How can a few protein loops cover a surface that mixes aromatic rings and oily side chains with charged groups? Burying nonpolar surface releases ordered water, but burying a charge is costly unless a partner replaces the water it loses. This was the problem posed by the target, a DUF2314 domain-containing protein from Pseudomonadota, and the binder was a nanobody. All structures were modelled and all effects judged from computed interface scores, with nothing measured in a laboratory.

Target sequence: MMKFALMLLPLFSGLSYAAEKIADKHQMVNVQDKNMAMAMEKARSTLDSFLAMSRNPPAGATGFKLKVMMSDDNGVEHFWMSPFKEVNSGFAGILANEPKVVKSVEWGKFYVFKREQISDWGYERDGKQMGSFTVCALFKSMPKDEVARYKKDYGFTCES

Starting nanobody: EVQLVESGGGVVQPGGSLRLSCAASGSISSTDALAWYRQAPGKQRELVALIRSRGRTTSADSVKGRFTISRVNAKDTVYLQMNSLRPEDTALYYCYMLRPLRLFPLSYWGQGTLVTVSS

Predicted starting complex, target first:
Amino acid sequence: MMKFALMLLPLFSGLSYAAEKIADKHQMVNVQDKNMAMAMEKARSTLDSFLAMSRNPPAGATGFKLKVMMSDDNGVEHFWMSPFKEVNSGFAGILANEPKVVKSVEWGKFYVFKREQISDWGYERDGKQMGSFTVCALFKSMPKDEVARYKKDYGFTCES
Amino acid sequence: EVQLVESGGGVVQPGGSLRLSCAASGSISSTDALAWYRQAPGKQRELVALIRSRGRTTSADSVKGRFTISRVNAKDTVYLQMNSLRPEDTALYYCYMLRPLRLFPLSYWGQGTLVTVSS
């Protein structure tokens, strides 16, 4: 999401000015981290209800997916898994995002993962995105016109 | 919004061939991933073959050398060529499309087409 790691330290002049710019970035990143942490907590606290629904989908509900934290020597990255299934050791799903940081995985392959790695869930019902709390958290740091397009084109309301 | 409609299923003798087609109601983007899944009675749905952007394919071990996935984006169609069919290939075959977006994927399923391999 936000180019936090990639946009560190745009230094312009003077140590005092640079220190203020760095502190402002740290404050903005801390707010974004807090929003993301709250979103992940919401997802984790409601995960069992989501999983029960995915086993017996209501009419009009499709696109059940999980967001999963993965890591390798290159870092940490979160991937959507769609579709997924429950297995004895946890979960298995198809990695549904192009890897950009974690290089040990491939788009479109199956991976086994544990419940503790799950950071979000989502599905679509009657043209609306349900769950996807981390996407809604990212909207708070995105340009308003881009957020409006996501809401219009894909049915995000972000009301819970 | 994309709808996927499969065709080409039917009854075929062991050793025979079938070609499944999946027509998309919207344009297939070069970045979309397309796949065939199958589900036999009493079994879980399983991946048969996947074709990613730039044409890279992956197939289940049970069908390697026998099944080939392909796509013709100009026709918004994906195909599964099934050769040397066996009774264990009997299943409902589903078309699947995964559209990557920056923040989340969209996924689409067809209703399925039945393939029966029996003598």
């Amino acid at each position: 999401m936000m180019k936090f790691a990639l946009m560190l330290l745009p230094l312009f002049s003077g140590l005092s000015y640079a220190a203020e710019k760095i502190a402002d970035k740290h404050q903005m990143v801390n707010v974004q981290d807090k929003n993301m942490a709250m979103a992940m907590e919401k997802a984790r606290s409601t995960l069992d209800s989501f999983l029960a629904m995915s086993r017996n989908p209501p009419a009009g509900a499709t696109g059940f997916k999980l967001k999963v934290m993965m890591s390798d020597d290159n870092g940490v990255e979160h991937f959507w898994m769609s579709p997924f299934k429950e297995v004895n050791s946890g979960f298995a799903g198809i990695l549904a995002n192009e890897p950009k940081v974690v290089k040990s995985v491939e788009w479109g392959k199956f991976y086994v993962f544990k419940r503790e790695q799950i950071s979000d869930w989502g599905y679509e019902r009657d043209g609306k995105q349900m769950g996807s709390f981390t996407v809604c958290a990212l909207f708070k740091s995105m340009p308003k016109d881009e957020v409006a397009r996501y809401k219009k084109d894909y049915g995000f309301t972000c009301e819970s | 919004e994309v709808q996927l409609v499969e065709s080409g299923g039917g009854v075929v003798q062991p050793g025979g061939s079938l070609r499944l087609s999946c027509a998309a109601s919207g344009s297939i983007s070069s970045t979309d991933a397309l796949a065939w899944y199958r589900q036999a009675p009493g079994k879980q749905r399983e991946l048969v073959a996947l074709i990613r952007s730039r044409g890279r394919t992956t197939s289940a071990d049970s069908v390697k050398g026998r099944f080939t996935i392909s796509r013709v984006n100009a026709k918004d169609t994906v195909y599964l060529q099934m050769n040397s069919l066996r009774p264990e290939d009997t299943a409902l075959y589903y078309c699947y499309m995964l559209r990557p977006l920056r923040l989340f994927p969209l996924s689409y399923w067809g209703q399925g087409t039945l393939v029966t391999v029996s003598s």

Residues are numbered sequentially along each chain, without an antibody scheme. Mutated residues always belong to the binder, and the partners they touch belong to the target. Each variant was compared with the parent, the best design up to that point.

The first variant combined T31S, L34M and L101R. Thr31 grazed Trp107, Leu34 had no steady partner, and Leu101 in CDR3 lay against Tyr154. Predicted affinity was far lower, and no reliable binding pose emerged. A charge in place of a nonpolar contact may have been costly, though any of the three mutations could have been responsible.

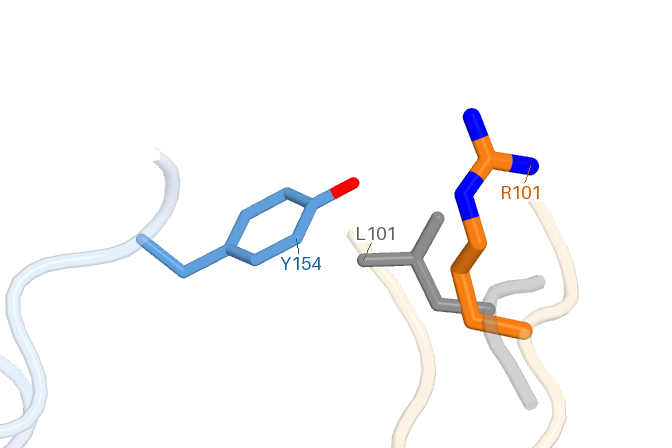
L101R beside target Tyr154, with the old side chain gray, the new one orange and target residues blue, as in all close-ups. Throughout, dashed lines are the polar contacts of just the one model drawn; some don't hold up in repeat predictions, and the text doesn't count them.

Next came S53I, L98Y and R102S. Ser53 brushed Trp107, Leu98 packed against Ala96 and Trp107, and Arg102 formed a salt bridge with Glu146. This variant ranked far worse and could not be placed confidently. Serine could not preserve the ion pair, and tyrosine may have crowded the leucine's space.

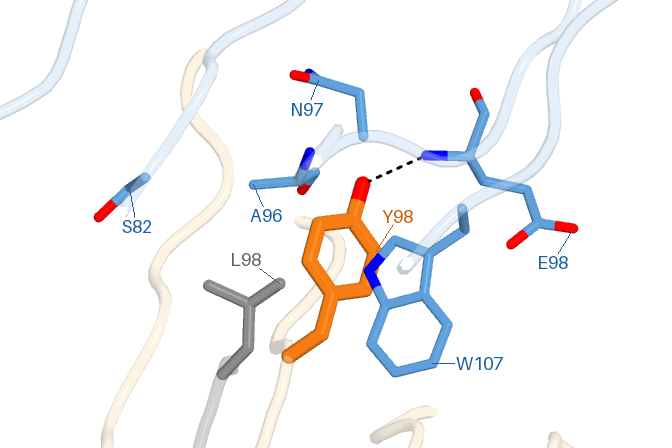
L98Y near target Ala96, Asn97 and Trp107.

R102G and F104Y altered that same salt-bridging arginine and a phenylalanine nestled among Lys65, Trp80, Gln129, Tyr150, Tyr154 and Phe156. The pair was computed to be highly unfavorable, with no dependable pose. Losing the charge or burying a hydroxyl could each explain this.

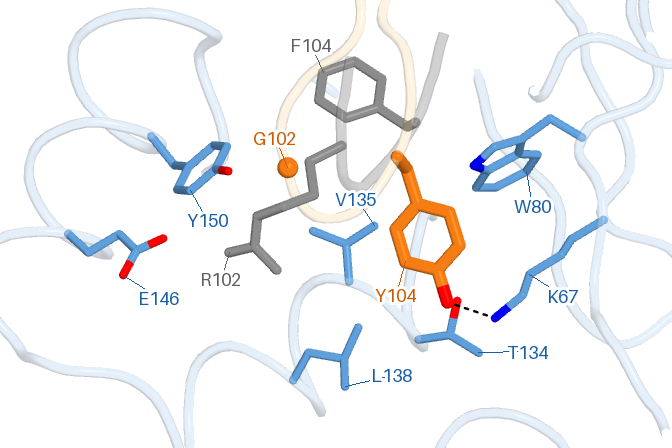
F104Y and R102G near target Trp80, Glu146 and Tyr150.

P100D, L101V and P105F changed CDR3 where Pro100 touched Trp107, Leu101 touched Tyr154, and Pro105 met Lys65, Trp80 and Ala96. The variant ranked better and became the parent. Asp100 kept Trp107, reached Asn97 and hydrogen-bonded to the backbone of Glu98, despite that residue's like charge. Val101 kept Tyr154 and added a backbone hydrogen bond to Tyr150, while Phe105 extended the proline's contacts to Ser82. New polar bonds and broader packing probably contributed, in unknown shares.

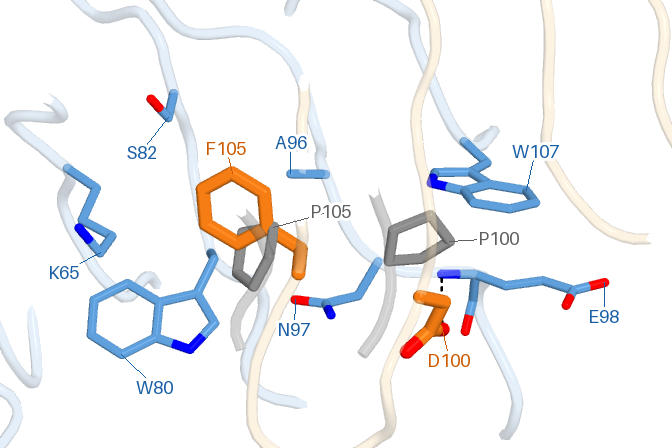
P105F and P100D near target Lys65, Trp80, Asn97 and Glu98.

R52A, R102T and S107D followed. In the new parent, Arg52 of CDR2 only skimmed Trp107, Arg102 still paired with Glu146, and binder Ser107 had no lasting partner. The result was far inferior by the score. Ala52 packed against Glu106 and Gly108, and Asp107 hydrogen-bonded to Ser82, but Thr102 made only glancing contacts. The missing salt bridge plausibly outweighed the gains.

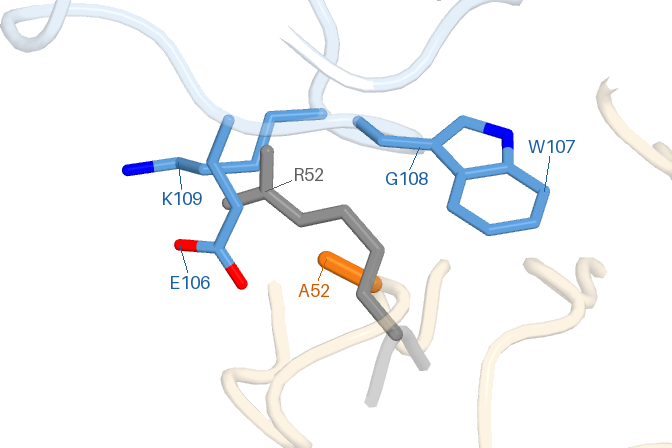
R52A near target Glu106, Trp107 and Gly108, with the old binder laid onto the new pose.

D100G and V101I replaced the residues that hydrogen-bonded to Glu98 and Tyr150. Together they were expected to hurt greatly, and the model found no convincing pose. Glycine lacks a side chain to bond with and loosens a loop, either of which may have mattered.

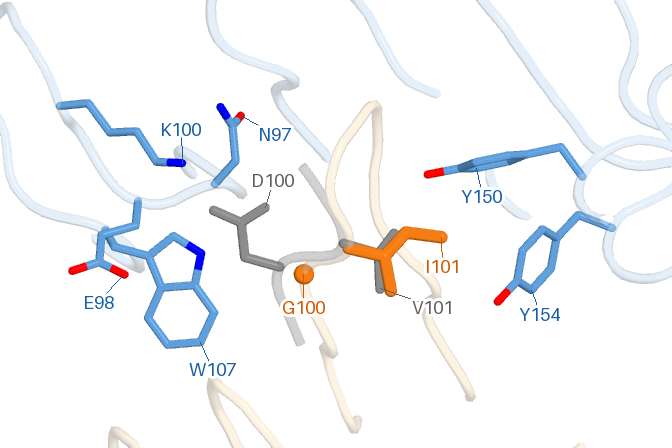
D100G and V101I near target Asn97, Glu98, Tyr150 and Tyr154.

L50Y was paired with F104Q. Leu50 scarcely reached Trp107, whereas Phe104 packed against Lys65, Gln129, Tyr154 and Phe156, its backbone bonding to Asn97. Predicted affinity was much lower, and the placement was uncertain. A polar amide was probably a poor substitute for a ring among aromatic neighbors.

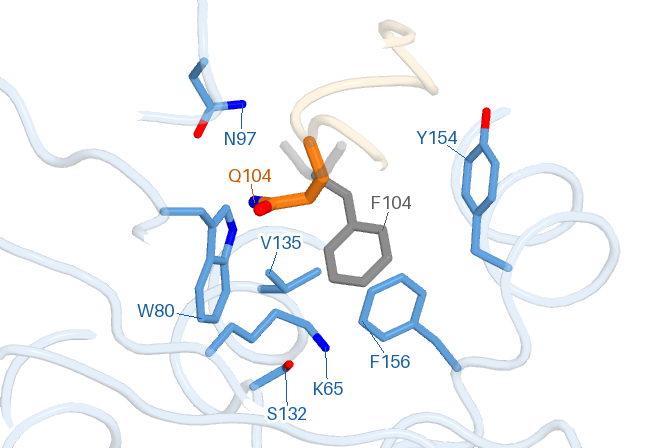
F104Q near target Lys65, Tyr154 and Phe156, with the variant laid onto the earlier design's pose.

Another variant carried A33P, R102T and L103I. Ala33 of CDR1 rested on Trp107, and Arg102 held Glu146. Leu103 sat against the helical residues Leu138, Phe139 and Tyr150 and nearby Met142, with backbone bonds to Trp80 and Tyr150. It ranked far worse, with no trustworthy pose. Removal of the arginine was again a suspect.

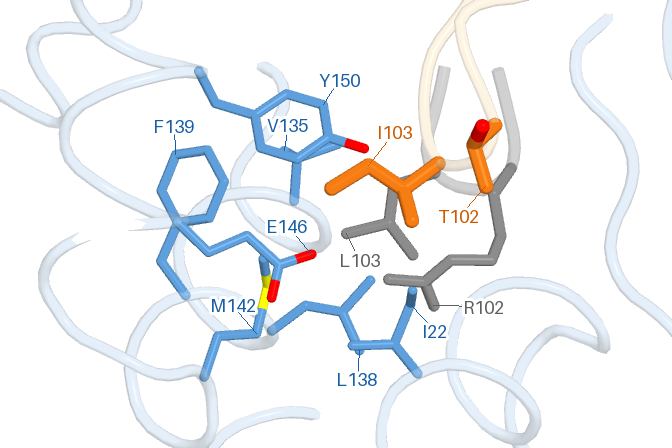
L103I and R102T near target Leu138, Phe139, Glu146 and Tyr150.

R52K, T58L and D100G changed two peripheral residues, Arg52 near Trp107 and Thr58 near Glu106 and Lys109, along with the aspartate bonded to Glu98. The combination was computed to be strongly unfavorable and yielded no confident complex. Glycine at 100 had now appeared in two such variants, which suggested a role for the aspartate without isolating it.

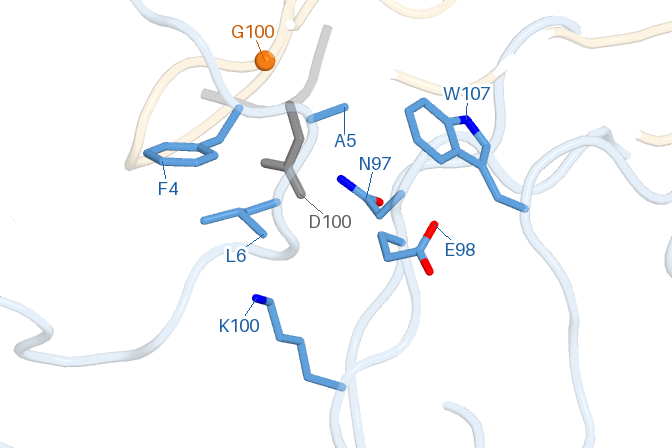
D100G near target Asn97, Glu98 and Trp107.

D100P and V101L restored the starting residues at the positions bonded to Glu98 and Tyr150. The variant was markedly inferior by the score. Pro100 retained only Trp107 and Leu101 only Tyr154, with both hydrogen bonds gone. Since Phe105 remained, it evidently could not deliver the earlier gain alone.

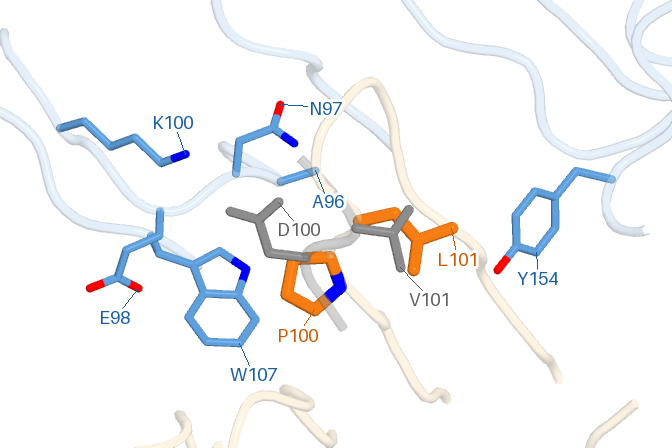
D100P and V101L near target Glu98, Trp107 and Tyr154.

A33P and L103I were then tried as a pair, changing the alanine on Trp107 and the leucine against the helical patch. Predicted affinity was higher, and this variant became the parent. Pro33 touched Gly108 as well as Trp107, while Ile103 kept the nonpolar contacts and the backbone bond to Trp80. Proline may have stiffened CDR1 while adding surface. The earlier variant with these mutations differed only by R102T, which pinned that large loss on the replacement of Arg102.

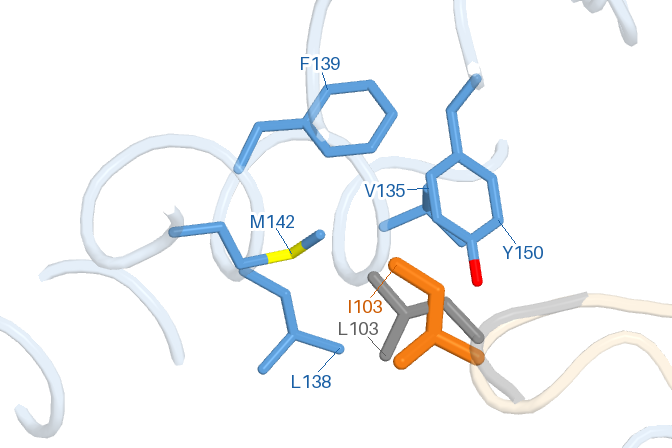
L103I near target Leu138, Phe139, Met142 and Tyr150.

P33A, V101L and F105P reverted Pro33 on Trp107 and Gly108, Val101 by Tyr150 and Tyr154, and Phe105 on Lys65, Trp80, Ser82 and Ala96. The variant ranked much worse. Ala33 hardly met Trp107 and Pro105 lost Ser82, although Leu101 kept the backbone bond to Tyr150. Thinner packing at 33 and 105 was a likely cause.

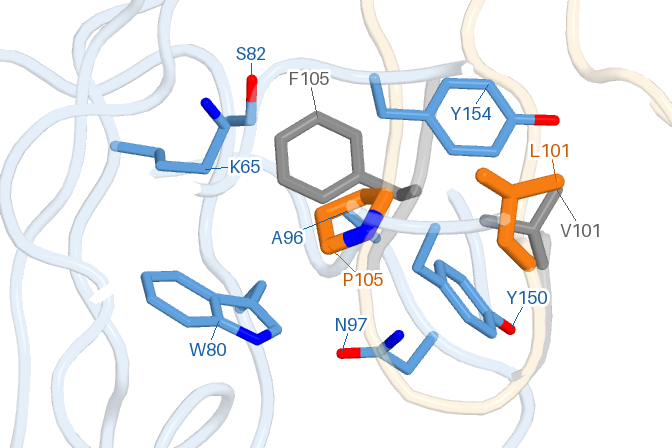
F105P and V101L near target Trp80, Ser82, Tyr150 and Tyr154.

Y96F, I103F and F105L came next. Binder Tyr96 packed on Pro83 and hydrogen-bonded to the Ser82 backbone, Ile103 occupied the helical patch, and Phe105 lay on Trp80 and its neighbors. The set was expected to hurt badly, and no pose was credible. A lost hydroxyl, extra bulk at 103 and a lost ring at 105 were all possible reasons.

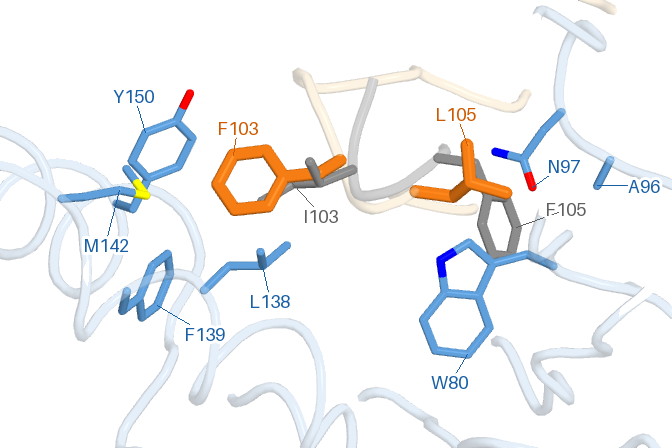
I103F and F105L near target Trp80, Leu138, Phe139 and Tyr150.

T31M, Y96L and L106I changed Thr31 at the edge of Trp107, the tyrosine on Ser82 and Pro83, and Leu106 on Tyr154. Predicted affinity was far lower. Met31 found no stable partner and Ile106 kept Tyr154, while Leu96 lost the hydrogen bond and only grazed Pro83. Position 96 therefore seemed the likeliest source of the loss.

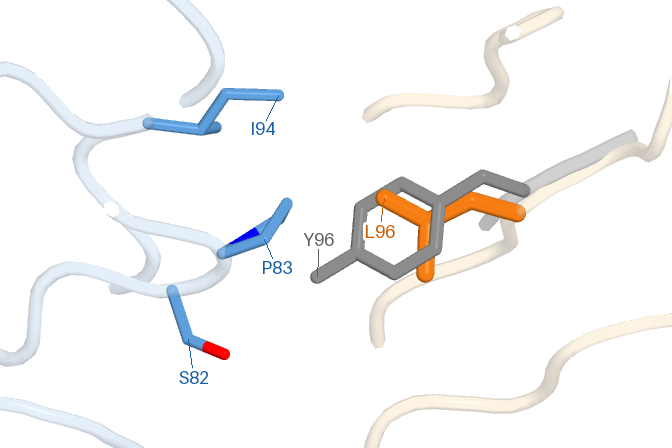
Y96L near target Ser82, Pro83 and Ile94.

P33W and R56D replaced the proline on Trp107 and Gly108 and a CDR2 arginine that formed a salt bridge with Glu106. The variant was far inferior by the score. Trp33 reached the same partners as proline, but Asp56 had none, and binder Arg52 lost its packing on Gly108 and Lys109. Charge reversal near a glutamate, or the bulk of tryptophan, may have dislodged CDR2.

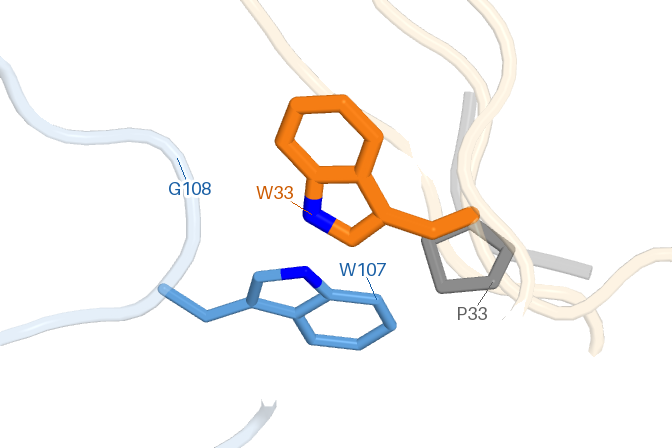
P33W near target Trp107 and Gly108, with the old binder laid onto the new pose.

D32N, R52A and L98I were introduced together. Asp32 brushed Trp107 and Leu98 touched Ala96. Arg52 by now paired with Glu106 and packed on Gly108 and Lys109, close to the lysine's like charge. The mutations were computed to be favorable, and the variant became the parent. Asn32 remained peripheral, Ala52 packed on all of the arginine's partners, and Ile98 added Ile94 and Trp107. Binder Ser53 also gained backbone hydrogen bonds to Glu106 and Trp107. Alanine may have relieved repulsion and let CDR2 settle closer, although it had also appeared in a much poorer variant lacking Arg102.

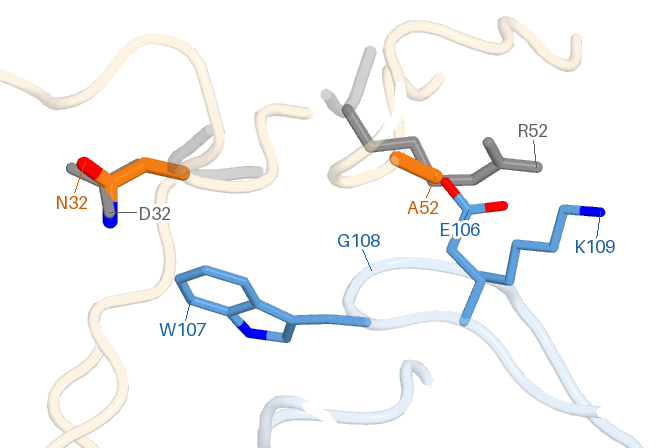
R52A and D32N near target Glu106, Trp107, Gly108 and Lys109.

A52G, R102H and F104L altered that newly packed alanine, the arginine on Glu146, and the ring against Lys65, Trp80, Gln129 and Phe156. The variant ranked far worse. Gly52 lost steady contact, His102 merely skimmed Tyr150, and Leu104 shifted to Val135 and Tyr150 while keeping Phe156. Each mutation gave up interactions, so the cost may have been shared.

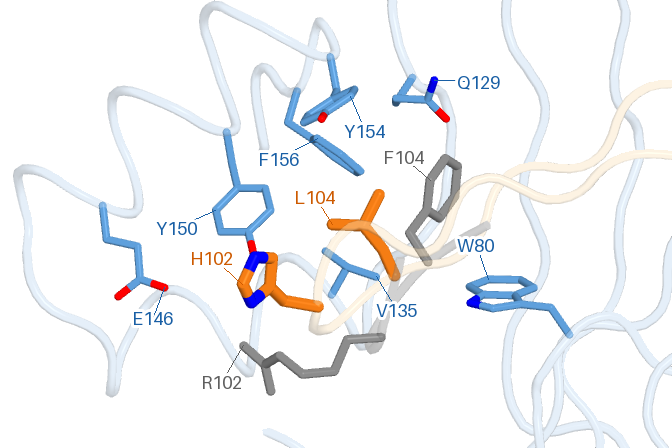
F104L and R102H near target Trp80, Val135, Glu146 and Phe156.

The best design overall carried D32N, A33P, R52A, L98I, P100D, L101V, L103I and P105F. It ranked far better than the start, and its interface was predicted with confidence.

Final nanobody: EVQLVESGGGVVQPGGSLRLSCAASGSISSTNPLAWYRQAPGKQRELVALIASRGRTTSADSVKGRFTISRVNAKDTVYLQMNSLRPEDTALYYCYMIRDVRIFFLSYWGQGTLVTVSS

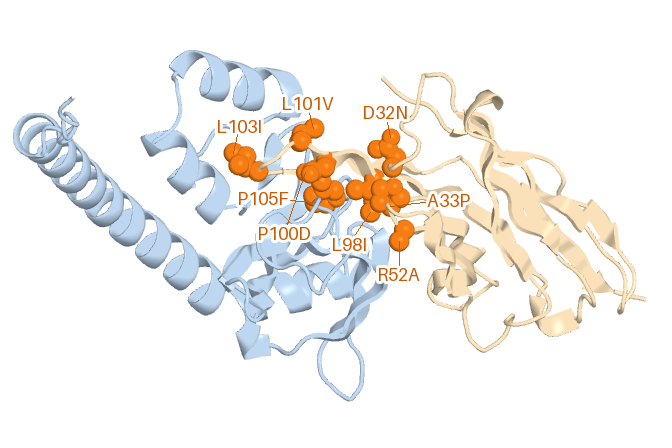
The final complex, with the target pale blue, the binder pale orange and side chains that differ from the start as orange spheres.

The predictions favored an interface carried mainly by CDR3. The clearest preference was for Arg102 opposite target Glu146, since every variant replacing it fared much worse. Beside it, an aliphatic side chain at 103 suited the target's nonpolar helical patch, and phenylalanines at 104 and 105 suited the surface around target Trp80. Asp100 and Val101 were favored as a pair, and Tyr96 supplied a hydrogen bond to the target backbone. Along target residues 106 to 109, the models preferred compact packing from Pro33 and Ala52, with Ile98 alongside on Trp107.

The changes to avoid, mostly judged in combinations, were loss of the charge at 102, polar or smaller replacements at 104, removal of the hydroxyl at 96, glycine at 52 or 100, large aromatics at 33, 98 or 103, and an acidic residue at 56 near target Glu106.